The target was a DUF4738 domain-containing protein from Bacteroidota.

Target sequence: MKQLYFIFVVVLCMATGCGSKKDASGDSDQHIFQIDSVDRVTGVQRMQVSRTNQDIVCNGKKYRLFIDRSPSDSLKKVKSDAGIFTDNRIVLKIARENGTTLFSKTFTKQNFASLIPDRYLTHSILEGMVFDDEKTSNSKNIILAASVSIPMTDLYIPFSIIITPDGKMTMERDEDMGDLPPLQGNGIN

Starting minibinder sequence: LIELLRIRKSLKSNARMLAKSKGKDSPEYKFVKELADIYTEIIITLYKLFGDPDEKTRKLVEGIMQ

Here is the predicted structure of the unmutated complex.
């Protein structure tokens, strides 16, 4: 019982935002303890804003990578048995070492529509995007990992975003995920 | 239970992103993954002991018990 109580106390401290002072810098790090918010009146749930700036290397060249995931009220809300969820927009900007723009795009979940079934897309939110250092180090292209997820479930679909040195983009489902799991039995009617 | 489920989901989402950005051998990933697993065990234990009056919450917990 002491170990469960201690674990519960530690978990509560982390739920209140205690645990990392890296937020004071605010430059390239994502808060690992960011918890979704719930509007007390409407019950609408939102992810926290995540903004990162990061210097990366691809094929021996340096780039500056900016990623901003933000909830957007202009996007259609996602409804499920678990509640009502605000969807996110992600701004991706990649600059060359000299400051010129290599790539700039604002993403919504609709940008991935051709890669997933419509029911999966309808019930999902755009969850996040991060630089994939391992895949980029084995490639001549800048590779980012992105995902959509079904809120309050373990269901998600991972994607790779591939940016060439001349600024062209392709997107694909991440090969690590095989067949999509069923939506039924995971809080979706 | 629903608030614990929300916290668990946030931890699992963060862990997935850390696995890609920092690797599964990173201390950041291992810590967040362990926390997500602890929350999973707490949620399941509380559900087995007390249940939940809300049918939608019960379905969500039963989905993760597989």
């Amino acid at each position: 019982m002491k170990q469960l109580y201690f674990i519960f106390v530690v978990v509560l401290c982390m739920a209140t935002g205690c645990g990392s002072k890296k937020d004071a810098s605010g430059d390239s790090d994502q808060h690992i303890f960011q918890i979704d918010s719930v509007d007390r009146v409407t019950g609408v749930q939102r992810m926290q804003v995540s903004r990162t700036n990061q210097d990366i290397v691809c094929n021996g060249k340096k780039y500056r990578l900016f990623i901003d995931r933000s909830p957007s009220d202009s996007l259609k809300k996602v409804k499920s048995d678990a509640g009502i969820f605000t969807d996110n927009r992600i701004v991706l900007k990649i600059a060359r070492e000299n400051g010129t723009t290599l790539f700039s795009k604002t993403f919504t979940k609709q940008n991935f529509a051709s890669l997933i079934p419509d029911r999966y897309l309808t019930h999902s939110i755009l969850e996040g995007m991060v630089f994939d250092d391992e895949k980029t180090s084995n490639s001549k292209n800048i590779i980012l990992a992105a995902s959509v997820s079904i809120p309050m479930t373990d269901l998600y679909i991972p994607f790779s975003i591939i940016i060439t040195p001349d600024g062209k983009m392709t997107m694909e489902r991440d090969e690590d995920m095989g067949d999509l799991p069923p939506l039924q039995g995971n809080g979706i009617n | 239970l629903i608030e614990l489920l929300r916290i668990r989901k946030s931890l699992k989402s963060n862990a997935r992103m850390l696995a890609k950005s920092k690797g599964k051998d990173s201390p950041e990933y291992k810590f967040v993954k362990e926390l997500a697993d602890i929350y999973t065990e707490i949620i399941i234990t509380l559900y087995k002991l007390f249940g939940d009056p809300d049918e939608k919450t019960r379905k969500l917990v039963e989905g993760i018990m597989q």

All structures and binding effects described here were predicted by computation, not measured in a laboratory.

Step 1 made the binder swap Lys20Arg, and predicted binding went up. Lys20, on helix 1, had formed salt bridges with target Asp174 and Asp176. Arg20 paired with Asp132 and Asp174 instead and added a hydrogen bond to target Ser160, while still packing against Ala145 and lying near the like charge of Lys135. Its broad guanidinium group probably spanned this acidic patch better. The variant became the running best.

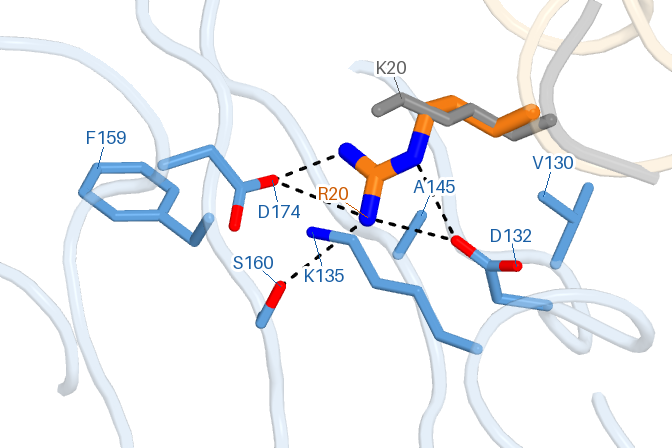
Lys20Arg is shown with target Asp132, Lys135, Ser160 and Asp174, with the old side chain in gray, the new one in orange and target residues in blue. Only one of the repeated predictions is pictured each time, with dashes for its possible hydrogen bonds; a bond that most other predictions lack is treated as absent in the text.

In step 2, the Arg6Ala/Lys56Glu/Lys59Glu variant was modelled as a much weaker binder. On helix 1, Ala6 still touched target Met152 but lost the arginine's packing against Val38 and its hydrogen bond to Gln45. On helix 3, both new glutamates placed negative charge near target Asp81. Lost contact and repulsion may each have contributed, and the swaps were discarded.

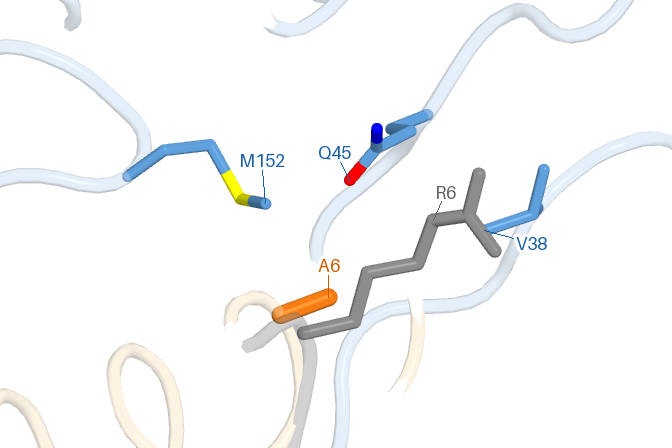
Arg6Ala is shown with target Val38, Gln45 and Met152.

The predicted effect of step 3, Arg16Lys/Met17Lys/Leu49Ala, was strongly unfavorable. No reliable binding arrangement emerged, so new contacts could not be assigned. Binder Arg16 had formed a salt bridge with target Glu127, and Met17 had rested on target Gly128 and Val130, whereas Leu49 on helix 2 had only grazed the target. A charge on the nonpolar Val130 surface was one plausible cost. The running best was unchanged.

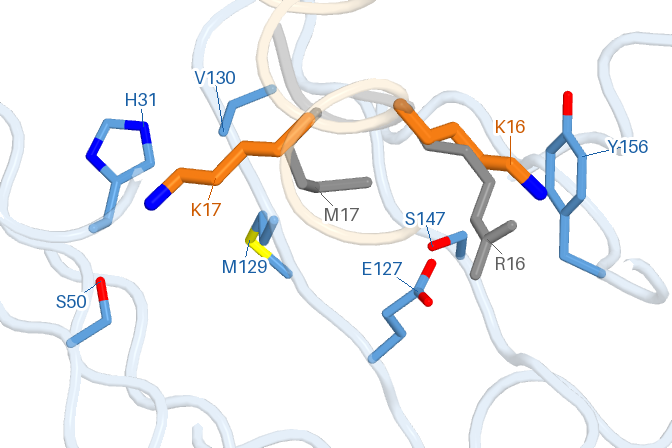
Met17Lys and Arg16Lys are laid onto the earlier design's pose, near target Glu127, Val130 and Tyr156.

In step 4, Arg6His/Arg16Ile/Arg20Leu sharply lowered predicted binding. This variant also could not be placed on the target with confidence. It removed the helix 1 arginines that had bonded to target Gln45, Glu127, Asp132 and Asp174. Losing so much positive charge opposite an acidic surface probably mattered, although no single swap could be blamed. None was kept.

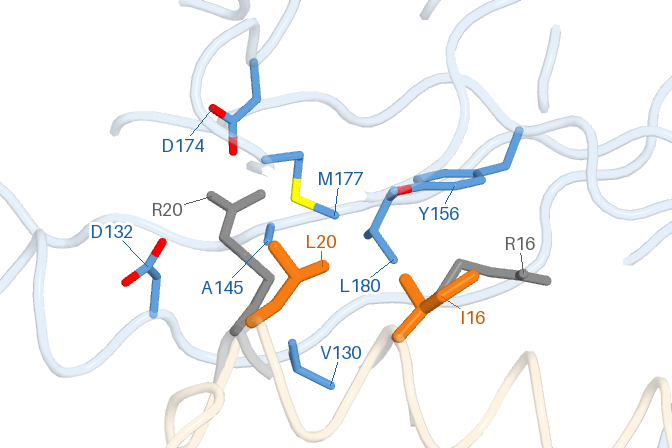
Arg20Leu and Arg16Ile are shown with target Asp132, Ala145, Tyr156 and Asp174.

For step 5, Asn14Tyr/Phe31Met/Gly63Gln was roughly neutral for predicted binding. Binder Tyr14 gave up the asparagine's hydrogen bond to the backbone of target Ile32 and packed against Phe33. Met31, on helix 2, lost its hold on that same target phenylalanine, and Gln63 on helix 3 only brushed target Thr153. The binder shifted, bringing its Ser10 and Leu11 against Phe33, so gains may have offset losses. The running best stayed in place.

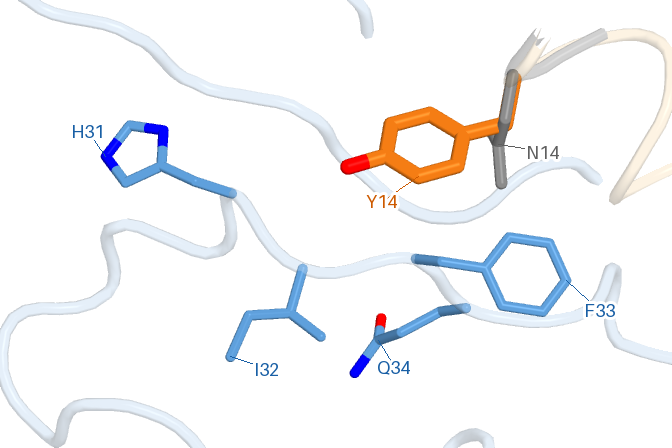
Asn14Tyr is shown with target His31, Ile32, Phe33 and Gln34.

In silico, the step 6 swaps Leu5Val/Met17Phe raised affinity for the target. Binder Phe17 kept the methionine's contacts with target Gly128 and Val130 and extended them to Glu127 and Ala146. A flat ring plausibly suited the strand surface left open by the glycine. Also on helix 1, Val5 packed against target Met152, which Leu5 had scarcely reached. Their separate contributions were unresolved, and both entered the running best.

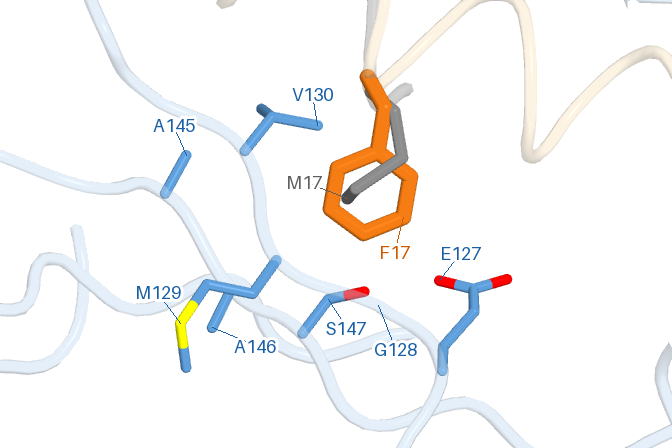
Met17Phe is shown with target Glu127, Gly128, Val130 and Ala146.

Step 7 introduced Val5Thr/Lys9Arg, and predicted binding went down. The more polar Thr5 largely lost contact with target Met152, as did binder Ile2. Arg9 kept a salt bridge with target Glu127 and leaned on Met152, but lacked the lysine's hydrogen bonds to Ser149 and the Thr153 backbone. The compact lysine tip may have fitted this site better. Both swaps were dropped.

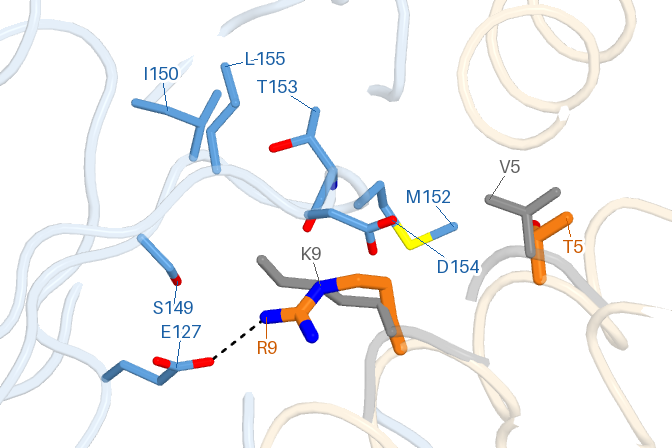
Lys9Arg and Val5Thr are shown with target Glu127, Ser149, Met152 and Thr153.

In step 8, the Arg16Leu/Gly63Met variant appeared to be a weaker binder in the model. Leu16 retained packing against target Tyr156 and reached Met177 and Leu180, but could not form the salt bridge to Glu127. Binder Met63 gained contact with target Thr153. The added nonpolar packing apparently did not repay the lost charge pair, although the swaps were not separated. Neither was carried forward.

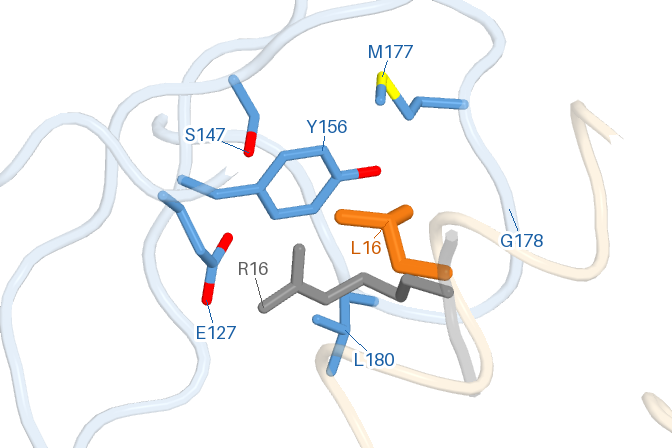
Arg16Leu is shown with target Glu127, Tyr156, Met177 and Leu180.

The computed effect of step 9, Arg20Ile/Phe31Leu/Lys56Arg, was close to null. Binder Ile20 exchanged salt bridges for packing against target Val130 and Asp132, kept Ala145, and removed the positive charge near Lys135. Leu31 lost most of the ring's contact with target Ile32 and Phe33, while Arg56 added a hydrogen bond to the backbone of target Asp81. The salt bridges at binder position 20 therefore seemed replaceable, at least in this combination. The running best was retained.

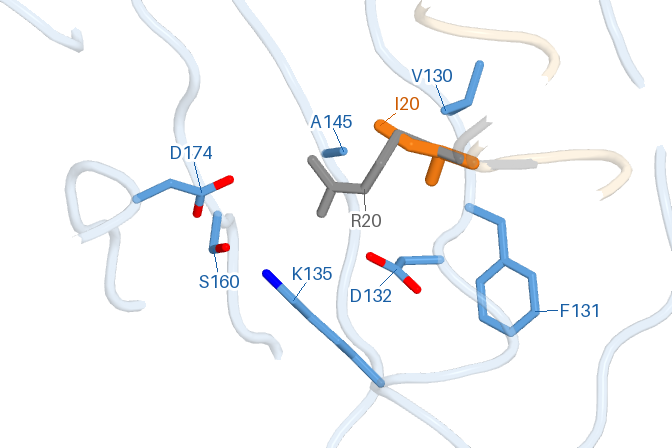
Arg20Ile is shown with target Val130, Asp132, Lys135 and Ala145.

In step 10, Phe17Tyr/Glu41Arg/Lys56Glu lowered predicted binding. Binder Tyr17 formed hydrogen bonds with target Glu127, Ser147 and the Gly128 backbone, but no longer packed against Ala146. Arg41 on helix 2 made no lasting contact, and Glu56 again lay against target Asp81. Burying a hydroxyl or pairing acidic side chains could have outweighed the new bonds. The variant was set aside.

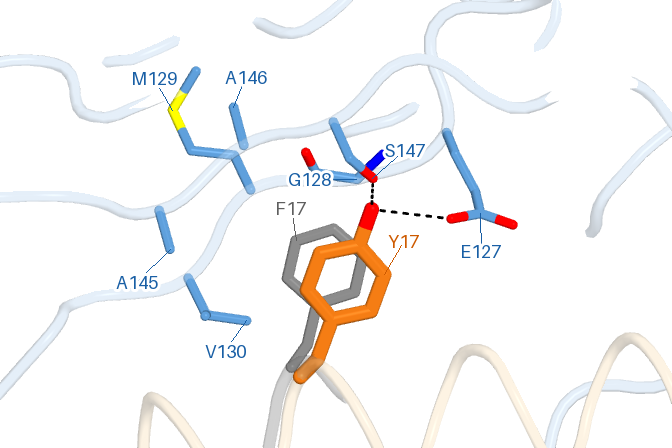
Phe17Tyr is shown with target Glu127, Gly128, Ala146 and Ser147.

For step 11, Lys12Arg alone was essentially binding-neutral in the prediction. Arg12, on helix 1, packed against target Asp154 as the lysine had, and added a salt bridge to it. That aspartate was already paired with binder Arg8, which may have limited the value of another partner. The swap was not adopted at this step.

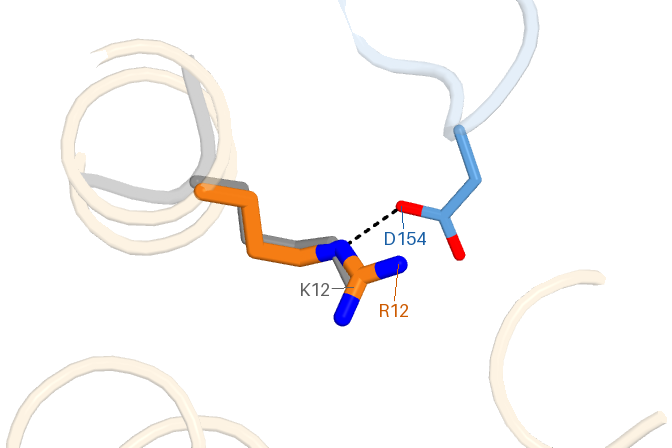
Lys12Arg is shown with target Asp154.

In silico, the step 12 swaps Ser10Met/Phe17Asp/Glu34Tyr greatly reduced affinity. Of the ring's former contacts, binder Asp17 kept only target Val130, and it brought negative charge to a site bordered by Glu127. The bulkier Met10 packed against target Gln34 and Ile35, while Tyr34 on helix 2 stayed clear of the target. The binder shifted, and its Ile7 and Ser21 lost their packing. Removal of the ring was a likely contributor, and the swaps were rejected.

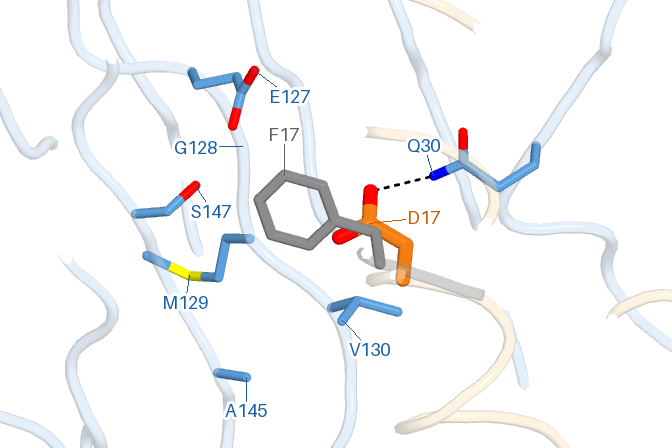
Phe17Asp is shown with target Glu127, Gly128, Val130 and Ser147.

Step 13 combined Ile2Tyr/Lys12Arg/Leu46Ile, and predicted binding went up. At the start of helix 1, Ile2 had packed only against target Met152. Tyr2 kept that contact, packed against Ala82 and formed hydrogen bonds with Gln45 and the Ala82 backbone, while binder Arg6 traded its Gln45 bond for one to the target Asp36 backbone. Arg12 again paired with target Asp154, and Ile46 on helix 2 made no consistent contact. Since Lys12Arg alone had been neutral, the tyrosine was the likeliest source of the gain, though it was not isolated. All three swaps entered the running best.

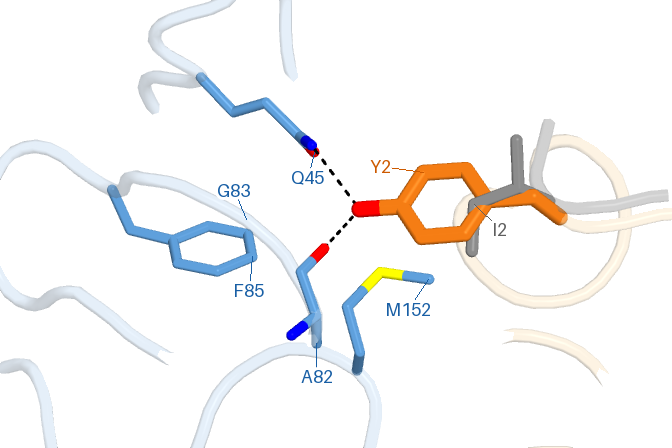
Ile2Tyr is shown with target Gln45, Ala82, Phe85 and Met152.

In step 14, the Ile42Asn variant was modelled as binding about as well as the running best. Ile42, on helix 2, had only skimmed target Val10, and Asn42 made no persistent contact. Binder Asn14 also lost its hydrogen bond to the backbone of target His31, with no evident cost. Position 42 seemed peripheral to the interface, and the swap was not kept.

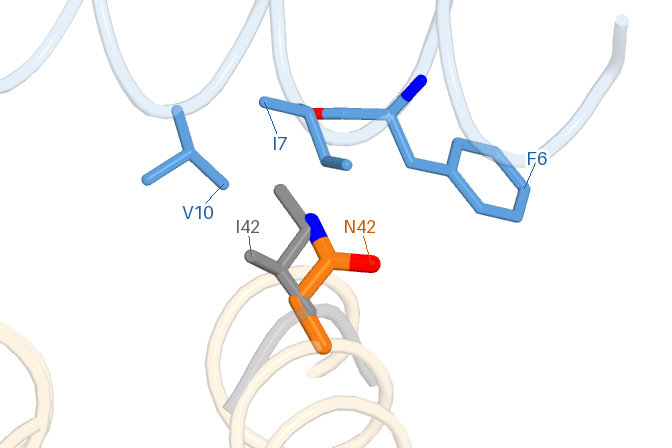
Ile42Asn is shown with target Phe6, Ile7 and Val10.

The predicted effect of step 15, Ser10Val/Arg12Trp/Ile64Arg, was markedly unfavorable. Binder Val10 packed against target Ile35 as the serine had. Trp12 lost the salt bridge to target Asp154 but reached Leu180 and Pro181, and Arg64 on helix 3 formed its own salt bridge with Asp154. These contacts did not explain so large a drop. The running best was unchanged.

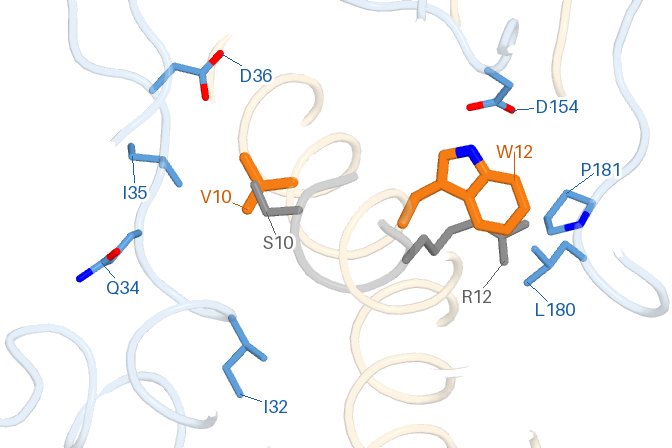
Ser10Val and Arg12Trp are shown with target Ile35, Asp154, Leu180 and Pro181.

In step 16, Leu11Phe/Glu41Val kept predicted binding about steady. Binder Leu11 had just reached target Ile32, and the larger Phe11 only skirted Ile32, Phe33 and Ile35. Position 41 on helix 2 lacked stable target contact before and after. Both sites seemed too marginal for these swaps to matter, and neither was retained.

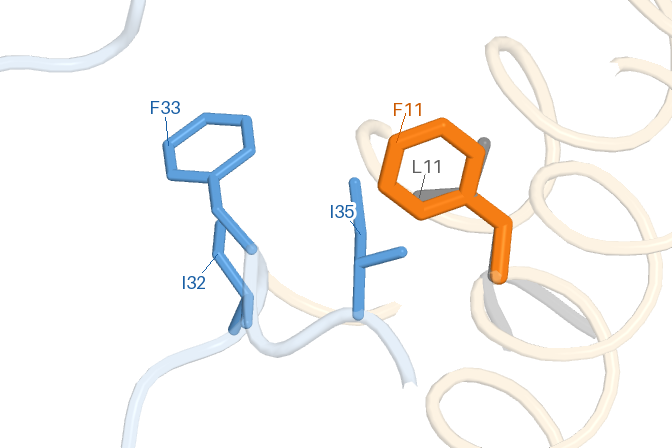
Leu11Phe is shown with target Ile32, Phe33 and Ile35.

The best design overall came from step 13 and carried Ile2Tyr/Leu5Val/Lys12Arg/Met17Phe/Lys20Arg/Leu46Ile. It was predicted to bind far better than the starting design, through a confidently modelled interface.

Final sequence: LYELVRIRKSLRSNARFLARSKGKDSPEYKFVKELADIYTEIIITIYKLFGDPDEKTRKLVEGIMQ

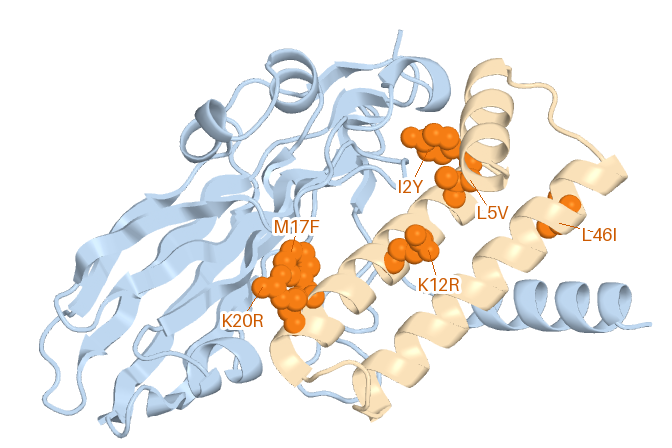
The whole final complex is shown with the target in pale blue, the binder in pale orange and the side chains that differ from the start as orange spheres.

The predictions favored an interface carried by binder helix 1, combining nonpolar packing with positive charge. Packing came from Phe17 over target Gly128, Val130 and Ala146, and from Tyr2 and Val5 against target Met152, with the tyrosine also bonding to Gln45 and Ala82. Binder Arg6 lay against target Val38, Lys9 bonded to Ser149, Arg16 paired with Glu127, and Arg8 and Arg12 met Asp154, although lysine served about equally at position 12. At position 20, arginine outperformed lysine beside target Asp132 and Asp174, and isoleucine was tolerated in one combination. Helices 2 and 3 added smaller contacts around target Ile32, Phe33, Asp81 and Ala82.

The predictions disfavored variants that replaced binder Arg6, Lys9 or Arg16, put a charge or hydroxyl at position 17, used threonine at 5, enlarged Ser10, or placed glutamate near target Asp81. Each of these changes came with other swaps, so its individual cost remained uncertain.